Engineer: The target is the CRISPR-associated endonuclease Cas1 from Methanobrevibacter, possibly just one domain of it, and the binder is a nanobody.

Target sequence: MKIVIDGYNKSIHKKDNQIVIHEKDKIIDSIKASSVNDITITGKGYITFDALNLIAENNIKFMAINPKEC

Starting design: QVQLQESGGGLVQAGGSLRLSCAASGRTSSLYAMGWFRQAPGKEREFVAAINLNPIITYDADSVKGRFAISRDNAKNTVYLQMNSLKPEDTAVYYCAASEDPLSSLPRGRPDYWGQGTQVTVSS

Folding the sequences together gives this model.
Amino acid sequence: MKIVIDGYNKSIHKKDNQIVIHEKDKIIDSIKASSVNDITITGKGYITFDALNLIAENNIKFMAINPKEC
Amino acid sequence: QVQLQESGGGLVQAGGSLRLSCAASGRTSSLYAMGWFRQAPGKEREFVAAINLNPIITYDADSVKGRFAISRDNAKNTVYLQMNSLKPEDTAVYYCAASEDPLSSLPRGRPDYWGQGTQVTVSS
Repeated sequence: MKIVIDGYNKSIHKKDNQIVIHEKDKIIDSIKASSVNDITITGKGYITFDALNLIAENNIKFMAINPKEC
Repeated sequence: QVQLQESGGGLVQAGGSLRLSCAASGRTSSLYAMGWFRQAPGKEREFVAAINLNPIITYDADSVKGRFAISRDNAKNTVYLQMNSLKPEDTAVYYCAASEDPLSSLPRGRPDYWGQGTQVTVSS
């Protein structure tokens, strides 16, 4: 599964074996890391070191792209 | 409740394009996500793509990655599936689906509502 996260104030966290997506302080999705192949972020935000390690452990392709024009 | 109506299916040559539409009506303010599944003859229904409506997150199945794109109409409860570079193996009935649960994304396979389906046939 490929996930595209757009917009501002997004962050990626880890809980157990799940990738947890926040907007500001609210959880907006939680997905098993093993089901994800690609994550692309096209906005502004941050990722925790724990989440980055989970991504690496599951061989998830991770890309952060500046919104071109957009 | 919520009714989903698909449109845009049909017959197309391999390498061609189609755009599917799904309009939601009824109590649409309760919807959190919309998306597309497909079922080919003799196969199980499989996830294609989904979009969360607020905030916007898109999900694509690996089998259609780079060829299909899900989007929404900002002013209406309508989602689109743009299908490019179509292959004969994309031949299926395409179903619109919707979910009211904010933590129940459509890729997890538990939609609350289904459309009636639209046939897409890709000839070689």

How does this design sit on the target?

Analyst: It has no reliably predicted position. Every structure and binding effect here is a computational prediction rather than a measurement. Numbering runs sequentially along each chain, not by an antibody scheme. Each step is compared with the reference, the best design so far.

Engineer: What does p.Tyr59Arg do in the binder's CDR2?

Analyst: It is computed to be unfavorable, so the starting design remains the reference. An aromatic ring gives way to a flexible, positive side chain, but neither version has a dependable pose, so contacts cannot explain the decline.

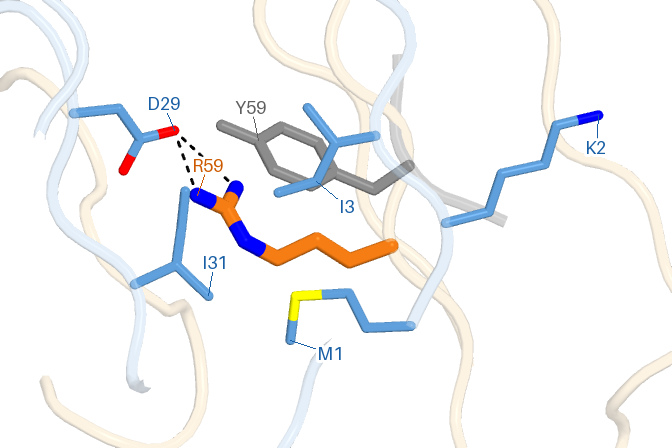
The p.Tyr59Arg change near target Met1, Ile3 and Asp29, with the old side chain gray, the new one orange and target residues blue. These views use one predicted model apiece and draw its polar contacts as dashes; the text follows the consensus of the predictions, so the two can differ.

Engineer: And p.Ile56Ala, in the same loop?

Analyst: Predicted affinity is about the same, and the change is not kept. Trimming this hydrophobic side chain to a methyl group leaves the placement just as uncertain.

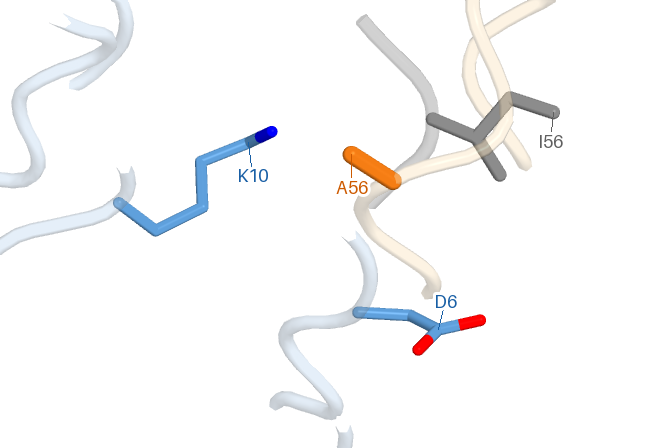
The p.Ile56Ala change with target Asp6 and Lys10.

Engineer: What about p.Pro55Asn + p.Ile56Arg, both in CDR2?

Analyst: Predicted affinity increases greatly, and this becomes the reference. A definite pose emerges. Binder Asn55 rests against target Lys10 and Ile28. Binder Arg56 lies against target Asp6, forming a salt bridge and a hydrogen bond between their backbones. Arginine complements that acid as isoleucine cannot, and removing proline may free the loop to fit, but the two contributions cannot be separated.

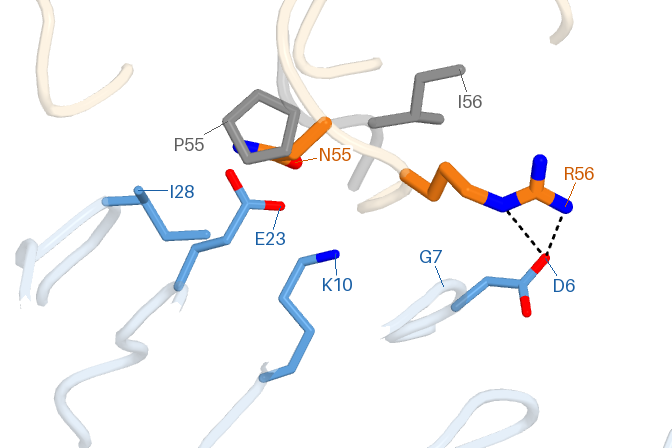
The p.Pro55Asn + p.Ile56Arg changes with target Asp6, Gly7, Lys10, Glu23 and Ile28.

Engineer: With that pair in place, how does p.Asn55Arg fare?

Analyst: The calculation shows no real preference, so Asn55 stays. Arginine keeps the contact with target Ile28, hydrogen-bonds through its backbone to target Lys10 and forms a salt bridge with target Glu23. The cost of desolvating and ordering a long charged side chain may cancel those gains.

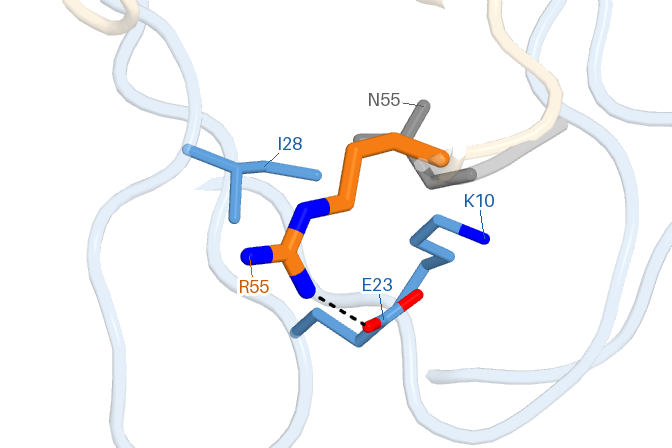
The p.Asn55Arg change with target Lys10, Glu23 and Ile28.

Engineer: What happens with p.Ile57Leu + p.Arg108Tyr, in CDR2 and CDR3?

Analyst: The pair is predicted to weaken binding and is dropped. Binder Ile57 nestles against target Lys10, Ile21 and Ile28; leucine keeps the isoleucines but trades Lys10 for Ile5. Binder Arg108 has a salt bridge to target Asp29 and a hydrogen bond to the backbone of target Ser30, whereas tyrosine just leans on target Met1. Either the altered fit or the lost polar bonds could be responsible.

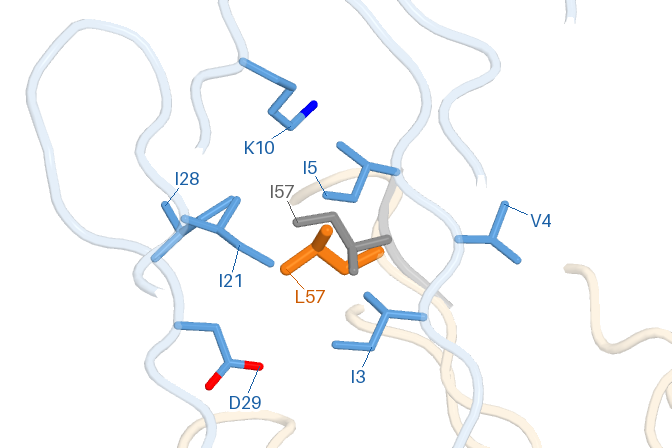
The p.Ile57Leu change with target Ile5, Lys10, Ile21, Ile28 and nearby residues.

Engineer: And p.Arg56Gly + p.Pro107Ala, again spanning both loops?

Analyst: These are strongly disfavored by the calculation, and the reference holds. The model no longer settles on a pose. Glycine cannot make the salt bridge to target Asp6 and loosens a backbone that bonds to it. Alanine offers less surface than binder Pro107, which contacts target Met1. Both losses may contribute.

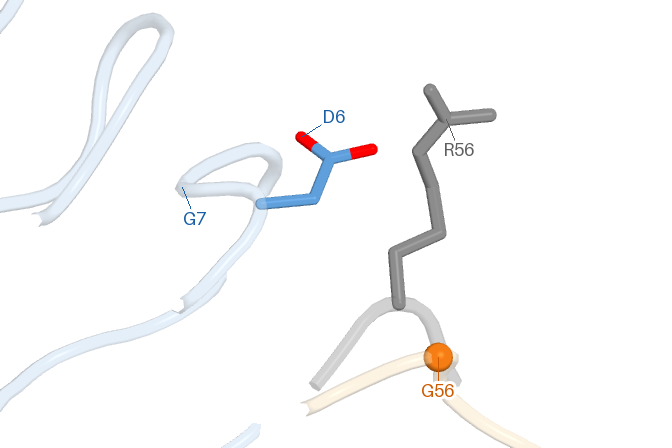
The p.Arg56Gly change with target Asp6 and Gly7.

Engineer: How about p.Leu103His in CDR3?

Analyst: It leaves predicted affinity essentially level and is not adopted. Binder Leu103 lies against target Ile27 and Ile28, while the more polar histidine finds no lasting contact. That suggests this particular leucine packing contributes little.

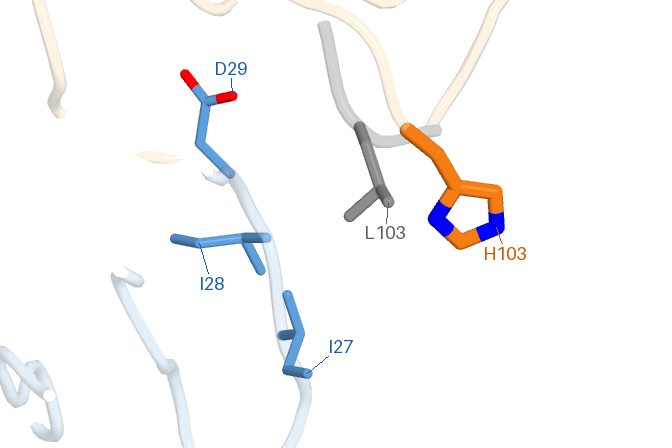
The p.Leu103His change with target Ile27, Ile28 and Asp29.

Engineer: What comes of p.Ile57Thr + p.Thr58His + p.Ser104Thr?

Analyst: Predicted affinity decreases sharply, so none is kept. The pose becomes uncertain. In the reference's CDR2, Ile57 covers target Ile21 and Ile28, and Thr58 bonds backbone to backbone with target Val4. Ser104, in CDR3, only grazes target Ile28 and Asp29. A smaller, polar threonine at 57 plausibly suits the greasy patch poorly, though this step cannot single it out.

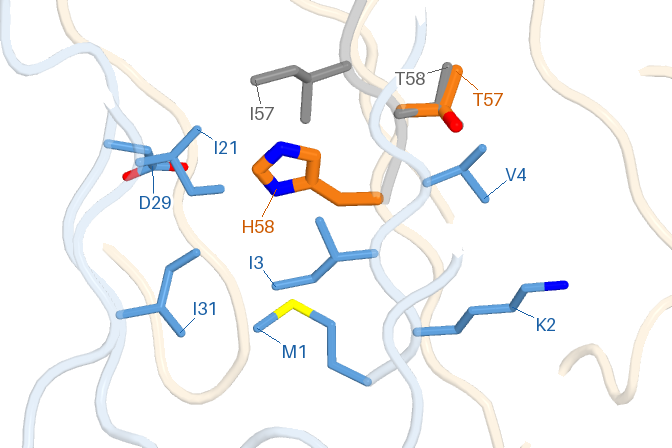
The p.Ile57Thr + p.Thr58His changes laid onto the earlier pose, with target Ile3, Val4, Ile21 and nearby residues.

Engineer: Back in CDR2, what does p.Tyr59Phe do?

Analyst: It is predicted to strengthen binding and becomes the reference. The ring stays against target Met1 and Ile3, but without the hydroxyl it loses its hydrogen bond to target Asp29. Meanwhile, the backbone of binder Leu103 gains a hydrogen bond to Asp29, and binder Ser104 gains one to the backbone of target Ser30. Removing the hydroxyl may free Asp29 for CDR3 while preserving the hydrophobic packing.

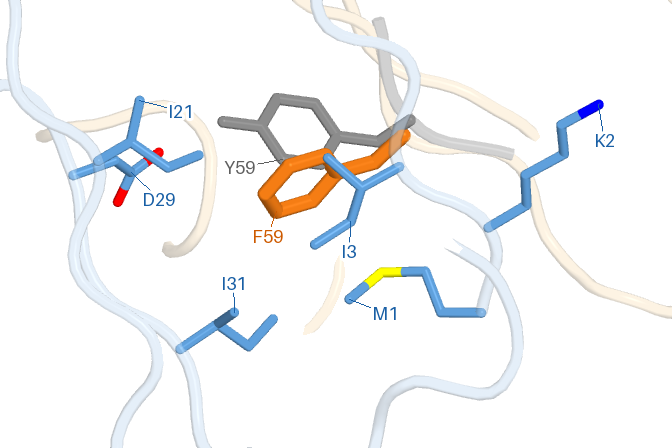
The p.Tyr59Phe change with target Met1, Ile3, Asp29 and nearby residues.

Engineer: What about p.Ala33Leu + p.Leu103Ile + p.Pro107Val, across CDR1 and CDR3?

Analyst: The combination is favored by the calculation, and all three carry forward. Binder Leu33 just brushes target Asp29, where alanine has no persistent contact. Binder Ile103 retains the backbone bond to Asp29 and adds packing against it and target Ile31. Binder Val107 touches target Met1, as proline does. Binder Ser104 loses its hydrogen bonds to Asp29 and Ser30, so closer packing may outweigh them, but no single change can take the credit.

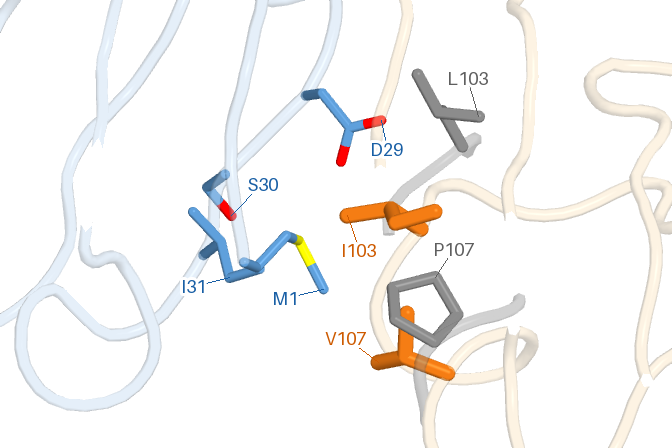
The p.Leu103Ile + p.Pro107Val changes with target Met1, Asp29, Ser30 and Ile31.

Engineer: And p.Ile57Val + p.Thr58Lys + p.Phe59Leu, all in CDR2?

Analyst: That set is computed to be highly unfavorable and is discarded. No reliable placement remains. In the reference, Ile57 contacts target Ile5, Lys10, Ile21 and Ile28, Thr58 pairs with the Val4 backbone, and Phe59 covers Met1 and Ile3. Shrinking both hydrophobic side chains may leave the surface underfilled; the lysine's role is unresolved.

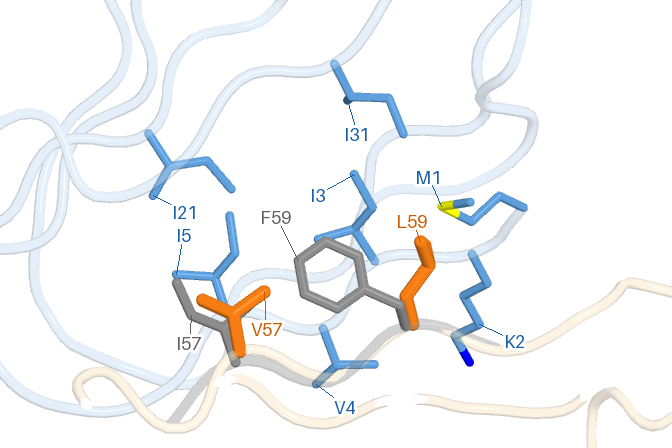
The p.Ile57Val + p.Phe59Leu changes laid onto the earlier pose, with target Met1, Ile3, Ile5, Ile21 and nearby residues.

Engineer: How does p.Asn52His, earlier in CDR2, compare?

Analyst: Predicted affinity increases, making this the reference. Binder Asn52 has no consistent partner, whereas histidine hydrogen-bonds to target Asp29 and lies against it. The larger ring probably reaches an acid that the amide misses. Other binder residues adjust: framework Phe47 meets target Met1, Pro102 meets Asp29, and Asn55 shifts from target Lys10 to Ile28.

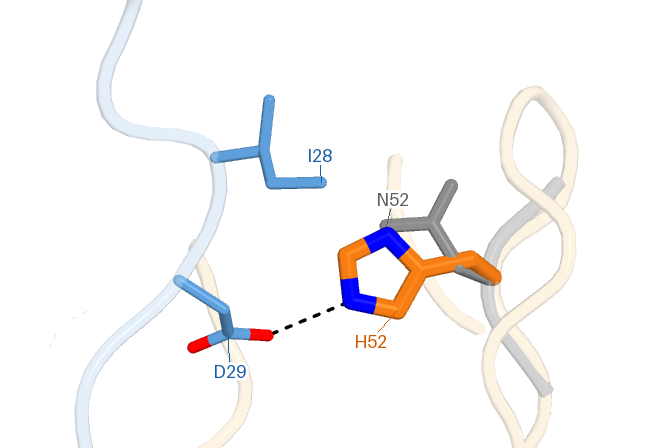
The p.Asn52His change with target Ile28 and Asp29.

Engineer: What does p.Thr58Arg do by itself?

Analyst: It is computed to be roughly neutral, so Thr58 stays. This CDR2 position keeps its backbone hydrogen bond with target Val4, and arginine adds some packing against that residue. Since the bond uses main-chain atoms, the side chain appears to have some freedom.

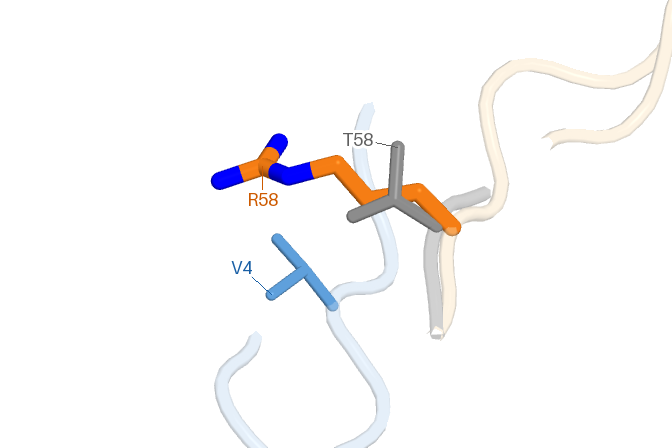
The p.Thr58Arg change with target Val4.

Engineer: And p.Tyr32Ser in CDR1?

Analyst: The calculation disfavors it, and the tyrosine is retained. Binder Tyr32 hydrogen-bonds to the backbone of target Ile28, while serine makes no stable contact. Both carry a hydroxyl, but serine is presumably too short to deliver it.

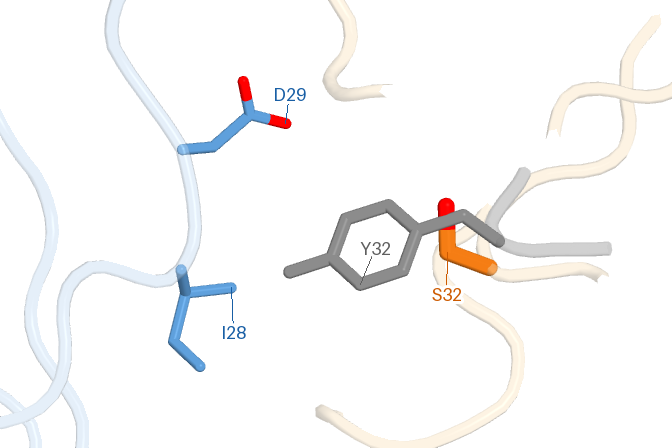
The p.Tyr32Ser change with target Ile28 and Asp29.

Engineer: What is the effect of p.Ile57Phe + p.Ile103Met?

Analyst: Together they are predicted to weaken binding greatly, and the reference stands. The pose is no longer well defined. Binder Ile57 fits against target Lys10, Ile21 and Ile28, and binder Ile103 against Asp29 and Ile31. Both replacements stay hydrophobic, so shape is the likelier problem: a wide ring in CDR2, an unbranched chain in CDR3, or both.

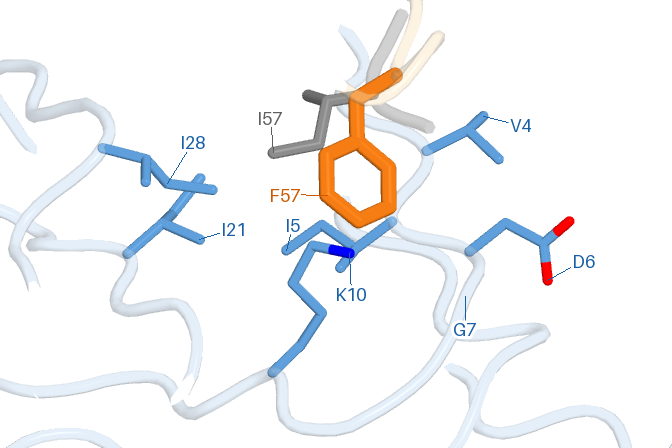
The p.Ile57Phe change laid onto the earlier pose, with target Lys10, Ile21, Ile28 and nearby residues.

Engineer: What about p.Ile57Tyr alone?

Analyst: Predicted affinity decreases steeply, so Ile57 stays. Its packing against target Lys10, Ile21 and Ile28 gives way to an uncertain pose. Here the position is isolated, suggesting that the site cannot accommodate a bulky ring with a polar tip. That fits the phenylalanine result too.

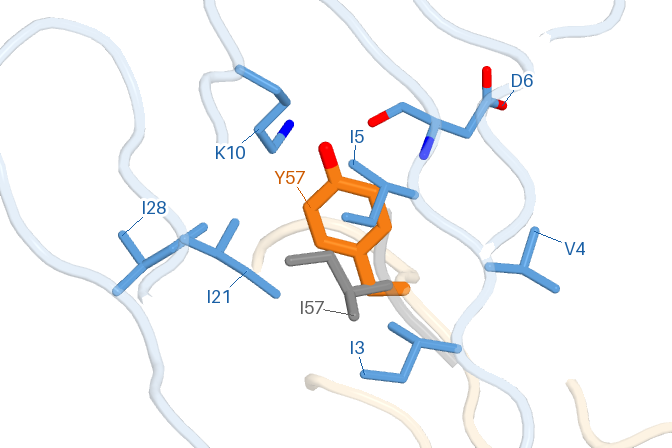
The p.Ile57Tyr change laid onto the earlier pose, with target Lys10, Ile21, Ile28 and nearby residues.

Engineer: And p.His52Gly + p.Asn55Gly + p.Thr58Ser in CDR2?

Analyst: This is computed to be very unfavorable and is not kept. The model cannot place the binder with confidence. The glycines remove the side chains that meet target Asp29 and Ile28. Serine could still bond to the Val4 backbone, but favors an extended strand less than threonine. Lost contacts and added flexibility may both matter.

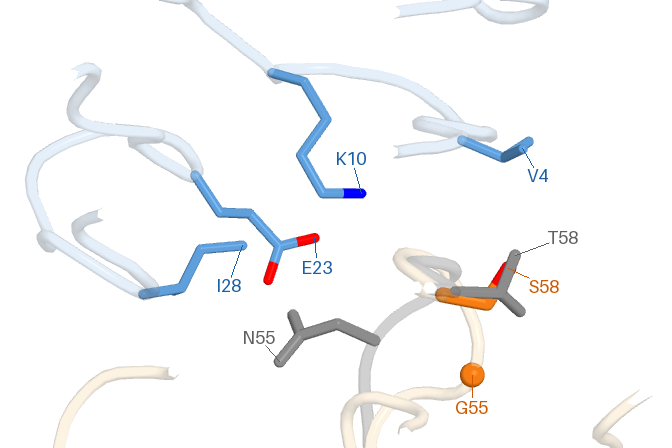
The p.Asn55Gly + p.Thr58Ser changes with target Val4, Lys10, Glu23 and Ile28.

Engineer: Which design comes out best overall?

Analyst: The one carrying p.Ala33Leu + p.Asn52His + p.Pro55Asn + p.Ile56Arg + p.Tyr59Phe + p.Leu103Ile + p.Pro107Val. Its predicted affinity is far higher than the starting design's, and its interface is modelled with confidence.

Final design: QVQLQESGGGLVQAGGSLRLSCAASGRTSSLYLMGWFRQAPGKEREFVAAIHLNNRITFDADSVKGRFAISRDNAKNTVYLQMNSLKPEDTAVYYCAASEDPISSLVRGRPDYWGQGTQVTVSS

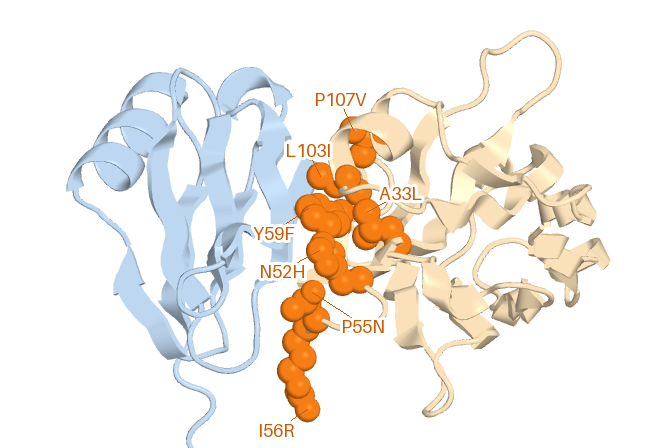
The whole final complex, with the target pale blue, the binder pale orange and side chains that differ from the start as orange spheres.

Engineer: So what does this target want from a binder?

Analyst: The predictions favor a binder that runs alongside the target's first strand, with the backbones of binder Arg56, Thr58 and Asp60 bonding to target Asp6, Val4 and Lys2. Position 56 suits a positive side chain facing Asp6, while 58 tolerates threonine or arginine, and 55 asparagine or arginine.

Between those backbone bonds, they favor well-fitted hydrophobic groups: isoleucine at 57 against target Ile21 and Ile28, and phenylalanine at 59 over Met1 and Ile3. Binder Phe47 and Val107 also cover Met1. In the framework, Asp62 hydrogen-bonds to target Met1 and Asn37, and Lys65 forms a salt bridge with target Asp38, although Asp62 sits near that like charge. No step tests those framework residues.

On the target's other contacted strand, the predictions favor histidine at 52 and the backbone of Ile103 as partners for Asp29, with that isoleucine packing against Ile31, and a tyrosine at 32 reaching the Ile28 backbone.

They argue against aromatic bulk at 57, a short side chain at 32, and giving up the ring at 59. Every tested replacement of Ile57 belongs to a disfavored design, as does every new glycine in CDR2, though mostly alongside other changes. An added salt bridge or extra packing alone does not guarantee higher predicted affinity.